Student: How does a small helical binder hold a site that mixes acidic side chains, aromatic rings and a polar loop? Charged and polar groups give up water when they are covered, so they need partners. The target is a DUF5071 domain-containing protein from Gammaproteobacteria.

Target sequence: MRIIPNSKSDDEACENLSRVTDAEIIPYIYELLEWLQDINWPVAQHVAERLSKLGLELVEPILVVLNGTDEVWKYWIVSHLLYMVNDQVYQSLELKLRRMKSQPTQSEIKEEVYEAVCELLYTQKQV

Starting minibinder: SKMDDIIYAIEKAVALAEAAGDPEFKGEVVKLLEQILSYAQNLDEDSARDKVAELKAYVQASDIDPEIKRRSKVQTHVVRYTLEKFFEAQ

Computed backbone of the complex, before any changes:
């Protein structure tokens, strides 16, 4: 059963993702996160929704992205996925998010990652 | 095509503006999005970019449902991103 999309409109993979267990998805979290590199793709919404239901297994793969250099990918993670994850996952990422707020790179400012991090930290404090 | 990506992103932005239930908000957002599309079709990158900035400011200043407002800001960034990818390919 295919769960990793092979195109931006792969409806079969999205349907299968909704039917499989967390245990079946966990080995592929990083590969699935790669489909969030362009949130405009129809599959990206489904992938984000499915990943958001995972627990702490999601933390390290997200940190790999946030510690990397793809600011566009960081933007989609921060502005979309991180609003959907459970409190345990969010709390495990909060130290990194606060470092991104206190020490943004120029590229993170230019690509609006800084603005998105500030908004996320503000919004989640209110919730 | 990359133009199709722009159109898809705009269609999503229009759907969010409709969901706001505020005819003035929808009307202004649609007007700005039509201008953005027109500039993109005419290969006018600077005007398209300036109009996206205008849309972003309009959404930020709007007094609509907070969740729809947040999603509309993200969707405006999606429109900006698709424009950047389109013009990079020109």
């Amino acid at each position: 059963m295919r769960i990793i999309p092979n195109s931006k409109s792969d409806d079969e993979a999205c349907e299968n993702l909704s039917r499989v267990t967390d245990a079946e998805i966990i080995p592929y979290i990083y590969e699935l996160l790669e489909w969030l590199q362009d949130i405009n793709w129809p599959v990206a919404q489904h992938v984000a929704e499915r990943l958001s239901k995972l627990g702490l297994e999601l933390v390290e793969p997200i940190l790999v992205v946030l510690n990397g250099t793809d600011e566009v990918w960081k933007y989609w993670i921060v502005s979309h996925l991180l609003y959907m994850v459970n409190d345990q996952v969010y709390q495990s990422l909060e130290l990194k998010l606060r470092r991104m707020k206190s020490q943004p790179t120029q590229s993170e400012i230019k690509e609006e990652v800084y603005e998105a991090v500030c908004e996320l930290l503000y919004t989640q404090k209110q919730v | 095509s990359k133009m199709d990506d722009i159109i898809y992103a705009i269609e999503k932005a229009v759907a969010l503006a409709e969901a706001a239930g505020d005819p003035e908000f929808k009307g202004e957002v649609v007007k700005l999005l039509e201008q953005i599309l027109s500039y993109a079709q005419n290969l006018d990158e600077d005007s398209a970019r300036d109009k996206v900035a205008e849309l972003k400011a309009y959404v930020q200043a709007s007094d609509i449902d907070p969740e729809i407002k947040r999603r509309s800001k993200v969707q405006t960034h999606v429109v900006r991103y698709t424009l950047e990818k389109f013009f990079e390919a020109q």

Tutor: Every structure and binding outcome here is a prediction from a modelled interface, and none is measured. The binder's helix 4 lies across the target's Y75, W76 and S79. Helix 1 meets the target's loop at N40, and basic residues on helices 3 and 4 face its E112, E115 and E119.

Student: What would you expect from Q to Y at position 75, on the binder's helix 4?

Tutor: Expect roughly unchanged binding. The glutamine only grazes the target's N40, while the tyrosine hydrogen bonds to its Q45. That bond may simply replace one to water. The starting design remains the current lead.

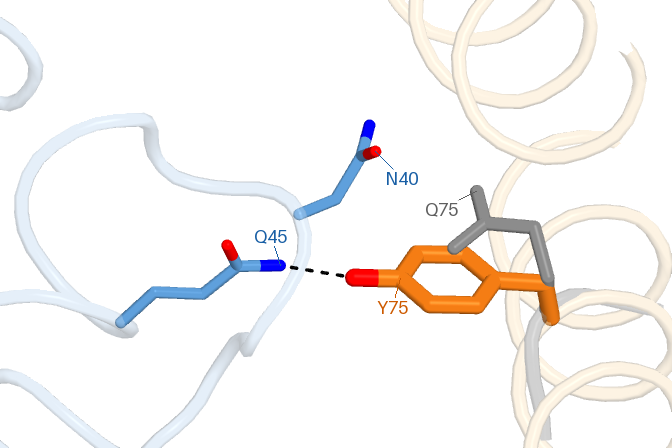
Q to Y at position 75, with the old side chain gray, the new one orange, and target N40 and Q45 blue. Throughout, dashed lines are the polar contacts of just the one model drawn; the discussion ignores those that don't recur across predictions.

Student: Does K to Q at position 56, together with R to Y at position 70, enhance binding?

Tutor: No, it greatly reduces predicted binding. In the current lead, K56 on helix 3 forms salt bridges with the target's E112 and E115. The binder's R70, on helix 4, hydrogen bonds to the target's S79 backbone and rests against its Y83. The mutant has no reliable modelled placement, so its contacts are unknown. Removing two positive charges is plausibly costly here, but neither change can be singled out.

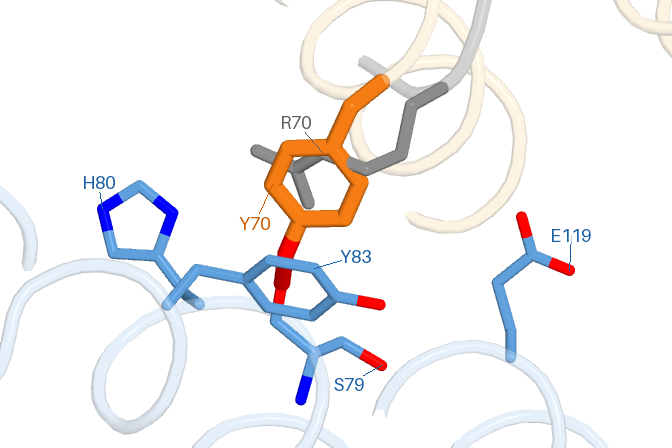
R to Y at position 70, with target S79, H80, Y83 and E119.

Student: Does the mutant with H to K at position 77 retain less affinity than the current lead?

Tutor: No, it is predicted to hold more. The histidine, midway along helix 4, lies against the target's Y75, W76 and E112 and hydrogen bonds to that glutamate. Lysine keeps both ring contacts, makes a salt bridge with E112 and hydrogen bonds to the target's E111 backbone. Its hydrocarbon stem seems to suit the rings and its charged tip the acids. Elsewhere, binder R70 gains contact with target E119, binder E84 is no longer close to the like-charged E111, and binder K56 loses its bridge to E115. This mutant becomes the current lead.

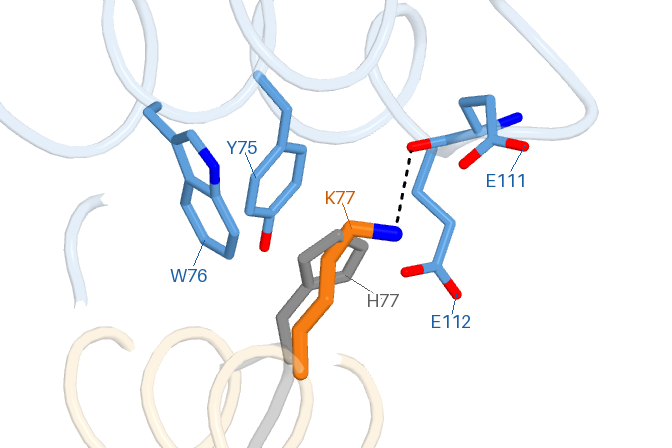
H to K at position 77, with target Y75, W76, E111 and E112.

Student: Quick check on K to G at position 73 with V to F at position 74: gain, loss, or wash?

Tutor: A large predicted loss. Glycine gives up the salt bridge to the target's E119, hardly reaches its Y75, and may loosen helix 4. Valine touches the target's S79, whereas phenylalanine also meets I39, W76 and H80, perhaps crowding them. New polar contacts from the binder's K56, Q60 and Y81 do not compensate, and this pair alone cannot apportion the blame.

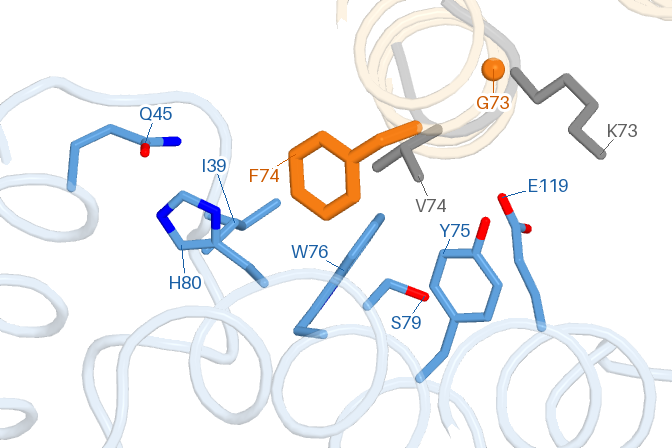
K to G at position 73 and V to F at position 74, with target I39, W76, S79, H80 and E119.

Student: Is the mutant with F to L at position 25 and T to L at position 82 worse at binding than the current lead?

Tutor: Yes, it is predicted to be worse. Position 25, on helix 2, has no lasting target contact with either side chain. At position 82, on helix 4, leucine sits against the target's N40 as threonine does. Binder V74 loses target S79, while binder K56 regains E115. The cause could be altered packing within the binder or a greasy group beside a polar loop; the contacts don't settle it.

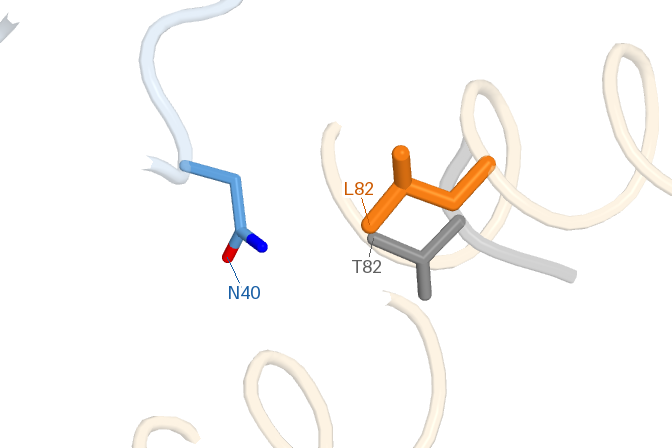
T to L at position 82, with target N40.

Student: What would you expect from R to V at position 70?

Tutor: Expect much weaker binding. Valine still touches the target's Y83, but loses the hydrogen bond to its S79 backbone and the contact with E119. A short side chain with no donor apparently cannot do arginine's job.

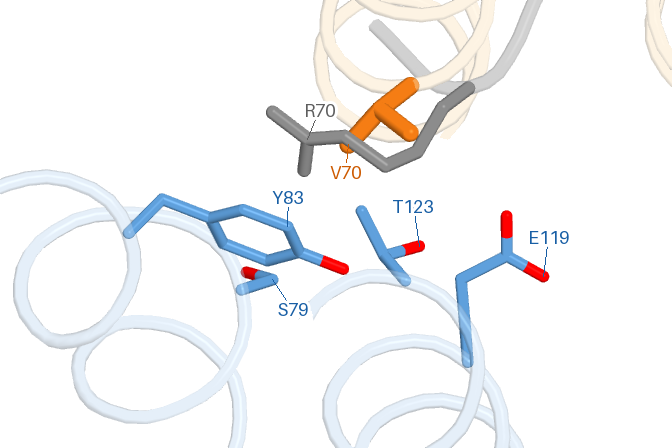
R to V at position 70, with target S79, Y83, E119 and T123.

Student: Does V to Y at position 74 enhance binding?

Tutor: No, predicted binding falls sharply. Like phenylalanine, tyrosine reaches beyond the target's S79 to I39, W76 and H80. This time the ring is the only change, which suggests that the space suits a small side chain. Touching more residues need not mean fitting better.

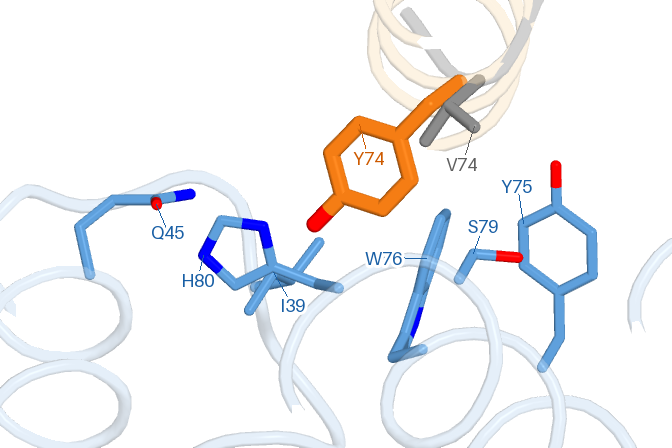
V to Y at position 74, with target I39, W76, S79 and H80.

Student: With K to L at position 12 and K to N at position 56, does the binder retain less affinity?

Tutor: Yes, far less, by prediction. K12 on helix 1 only brushes the target's I39 and Q45, while binder K56 pairs with target E112. Neither replacement keeps a stable contact. The lost salt bridge is the likelier cause, though the two changes are not separated.

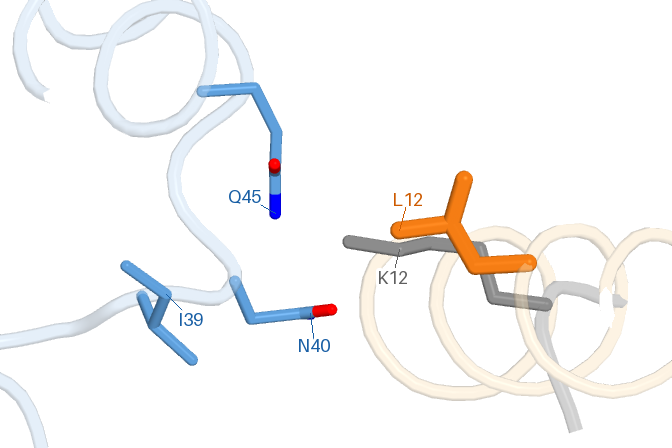
K to L at position 12, with target I39, N40 and Q45.

Student: Y to Q at position 8: gain, loss, or wash?

Tutor: A predicted loss. This helix 1 tyrosine lies against the target's N40 and P42, which glutamine scarcely reaches. The salt bridge from binder D5 to target K8 also goes. The broad ring probably helps seat helix 1 on the loop.

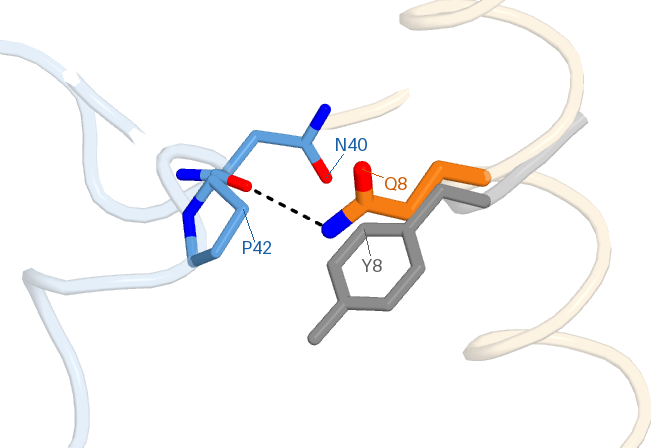
Y to Q at position 8, with target N40 and P42.

Student: Is the mutant with Q to M at position 60 worse than the current lead?

Tutor: No, its computed binding is about equivalent. Neither side chain at this helix 3 position holds on to the target, so there seems little to gain or lose. The change is not carried forward.

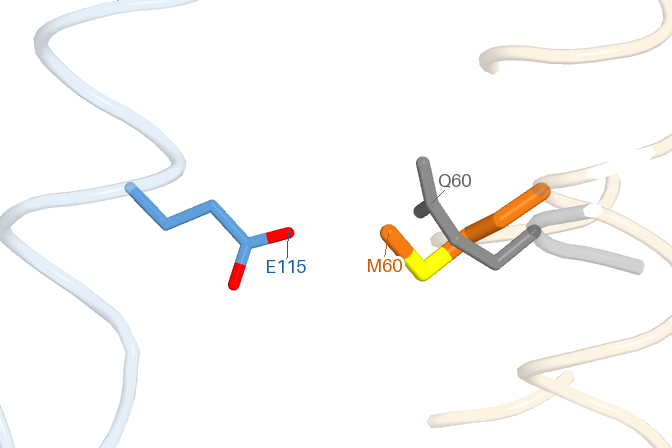
Q to M at position 60, with target E115.

Student: What would you expect from Y to V at position 8?

Tutor: Expect weaker binding, likely. Valine loses the target's P42 and only skims N40. Since a polar and a small nonpolar replacement both fall short, the ring's size and shape seem to be what matters.

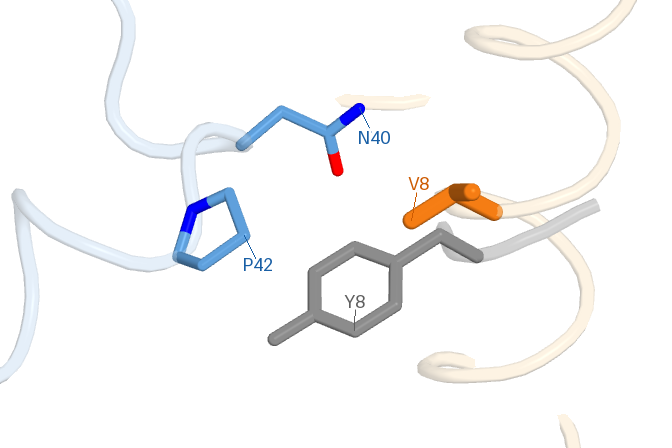
Y to V at position 8, with target N40 and P42.

Student: Does K to L at position 77 enhance binding?

Tutor: No, it is predicted to reduce binding severely. Leucine offers hydrocarbon for the target's Y75 and W76, but nothing to replace lysine's bonds to E112 and the E111 backbone. That is an inference from chemistry, because this mutant cannot be placed on the target with confidence.

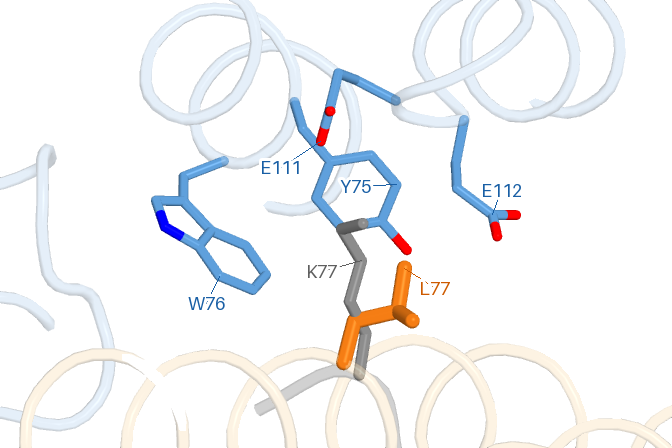
K to L at position 77, with target Y75, W76, E111 and E112.

Student: Does K to V at position 77 leave less affinity than the current lead has?

Tutor: Yes, the modelled affinity is far lower. Valine still contacts the target's Y75 and W76, but both polar bonds are gone, and binder K56 regaining target E115 does not make up for them. Along with leucine, this points to lysine's charged tip as essential to its contribution.

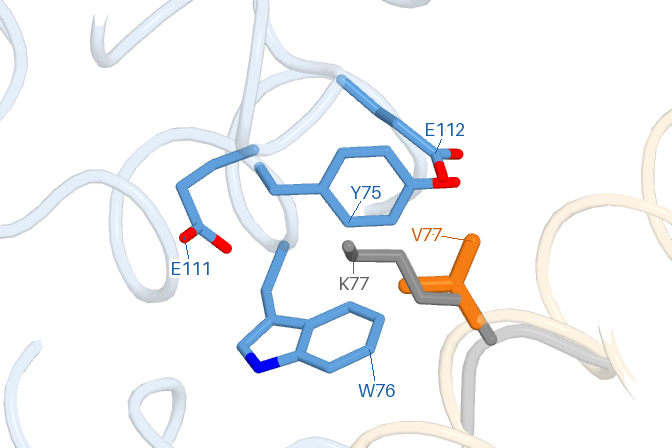
K to V at position 77, with target Y75, W76, E111 and E112.

Student: Quick check on T to Q at position 82: gain, loss, or wash?

Tutor: A large predicted gain. Glutamine keeps threonine's contact with the target's N40 and adds a hydrogen bond to its D38. The binder's K85 also forms a salt bridge with that aspartate. The longer side chain seems to bring a donor within reach of the loop, something leucine cannot offer. This becomes the current lead, carrying K77 and Q82.

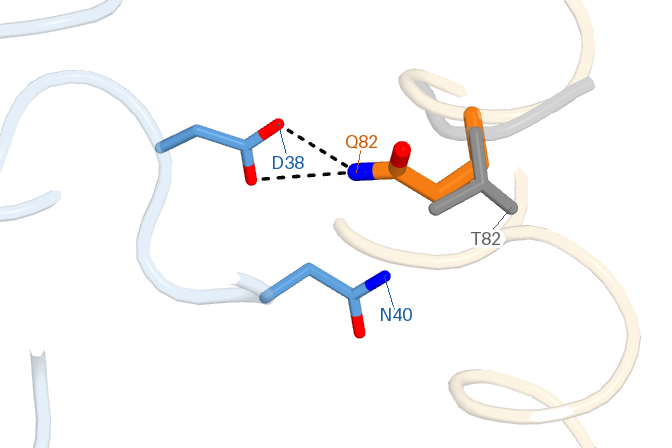
T to Q at position 82, with target D38 and N40.

Student: Is the mutant with R to K at position 80 worse at binding?

Tutor: No, it is predicted to be about the same. The helix 4 arginine forms a salt bridge with the target's E112, which lysine only just reaches. The binder's K56 and K77 may already satisfy that acid. The current lead keeps its arginine.

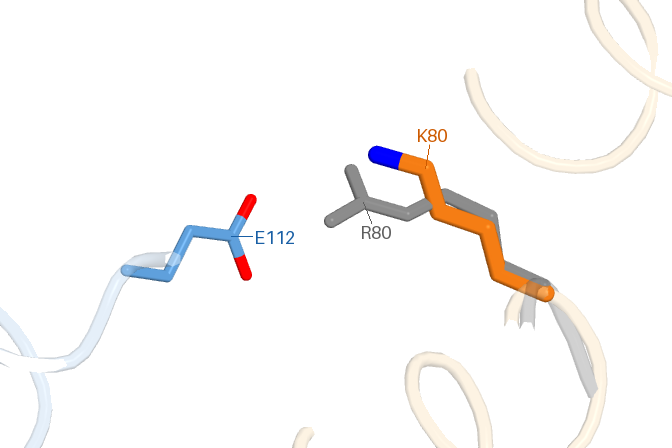
R to K at position 80, with target E112.

Student: What would you expect from A to I at position 9?

Tutor: Expect much weaker binding. The helix 1 alanine lightly touches the target's N40. Isoleucine reaches its W41, but binder D5 loses its backbone hydrogen bond to target N40, binder V74 leaves S79, and binder K85 loses D38. Such scattered losses suggest that the extra bulk wedges the binder out of position.

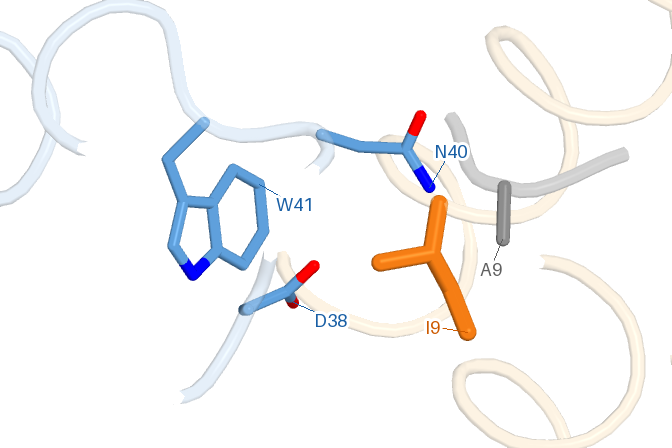
A to I at position 9, with target D38, N40 and W41.

Student: Does R to I at position 70 enhance binding?

Tutor: No, it reduces predicted binding. Isoleucine keeps contact with the target's Y83 and E119 and adds T123, but cannot hydrogen bond to the S79 backbone. As with valine, packing alone appears not to replace arginine's donor groups and charge.

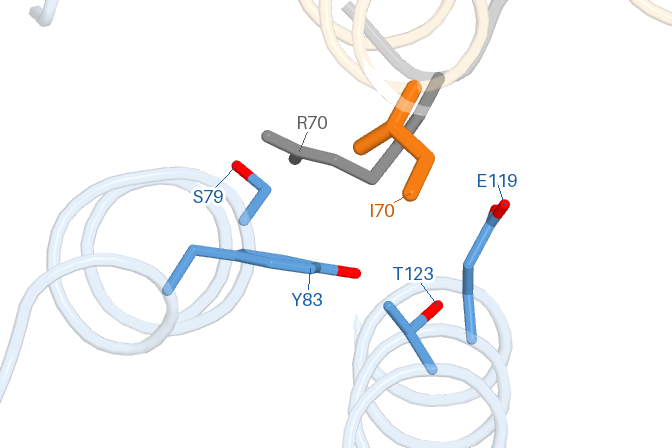
R to I at position 70, with target S79, Y83, E119 and T123.

Student: Does the mutant with R to K at position 80 and Y to V at position 81 retain less affinity than the current lead?

Tutor: No, it is predicted to hold more, and both changes are kept. Here lysine preserves the salt bridge to the target's E112. Next to it on helix 4, valine keeps tyrosine's contacts with the target's V72 and W76 but no longer touches D38. Binder E84 comes close to target E111 again, which should be unfavorable, so the contacts don't readily explain the gain. Since the change at position 80 is neutral alone, valine or the combination is probably responsible, perhaps by leaving more room around the target's D38.

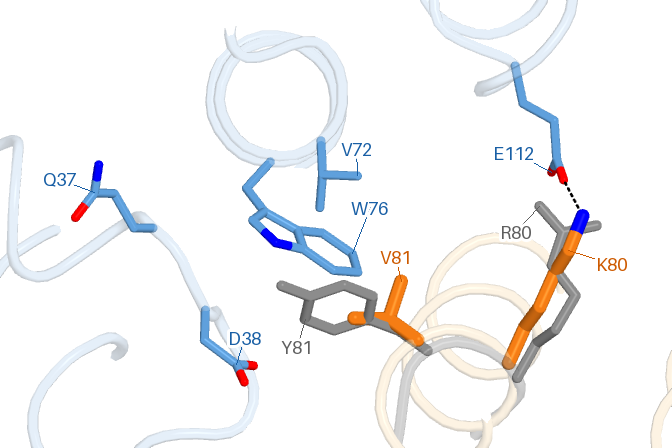
R to K at position 80 and Y to V at position 81, with target D38, V72, W76 and E112.

Student: Which design ranks highest overall?

Tutor: The one with H to K at position 77, R to K at position 80, Y to V at position 81 and T to Q at position 82. It is predicted to bind far better than the start, and its modelled interface is confident.

Final sequence: SKMDDIIYAIEKAVALAEAAGDPEFKGEVVKLLEQILSYAQNLDEDSARDKVAELKAYVQASDIDPEIKRRSKVQTKVVKVQLEKFFEAQ

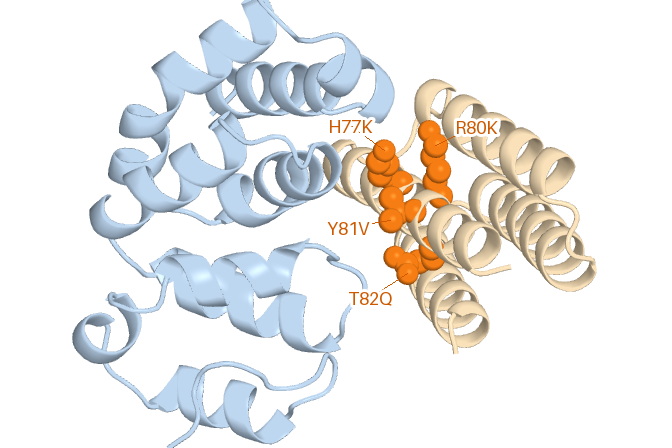
The final complex, with the target pale blue, the binder pale orange, and side chains that differ from the start as orange spheres.

Student: So what does this target want from a binder?

Tutor: The predictions favor a helix 4 whose long side chains both pack and make polar bonds. Lysine at position 77 crosses the target's Y75 and W76 to reach E111 and E112. Arginine at position 70 lies on its Y83 and bonds to the S79 backbone. Glutamine at position 82, supported by the binder's K85, engages the target's D38.

Around these, the favored design keeps positive charges at positions 56, 73 and 80, facing the target's glutamates. The evidence for 56 and 73 comes only from paired changes, and 80 accepts lysine or arginine. Compact valines sit at positions 74, 78 and 81, although 78 is never varied. On helix 1, the predictions favor tyrosine at position 8 and a small alanine at position 9, beside the target's N40.

They disfavor aromatic rings at position 74, added bulk at 9, loss of the ring at 8, and purely nonpolar side chains at 70 or 77.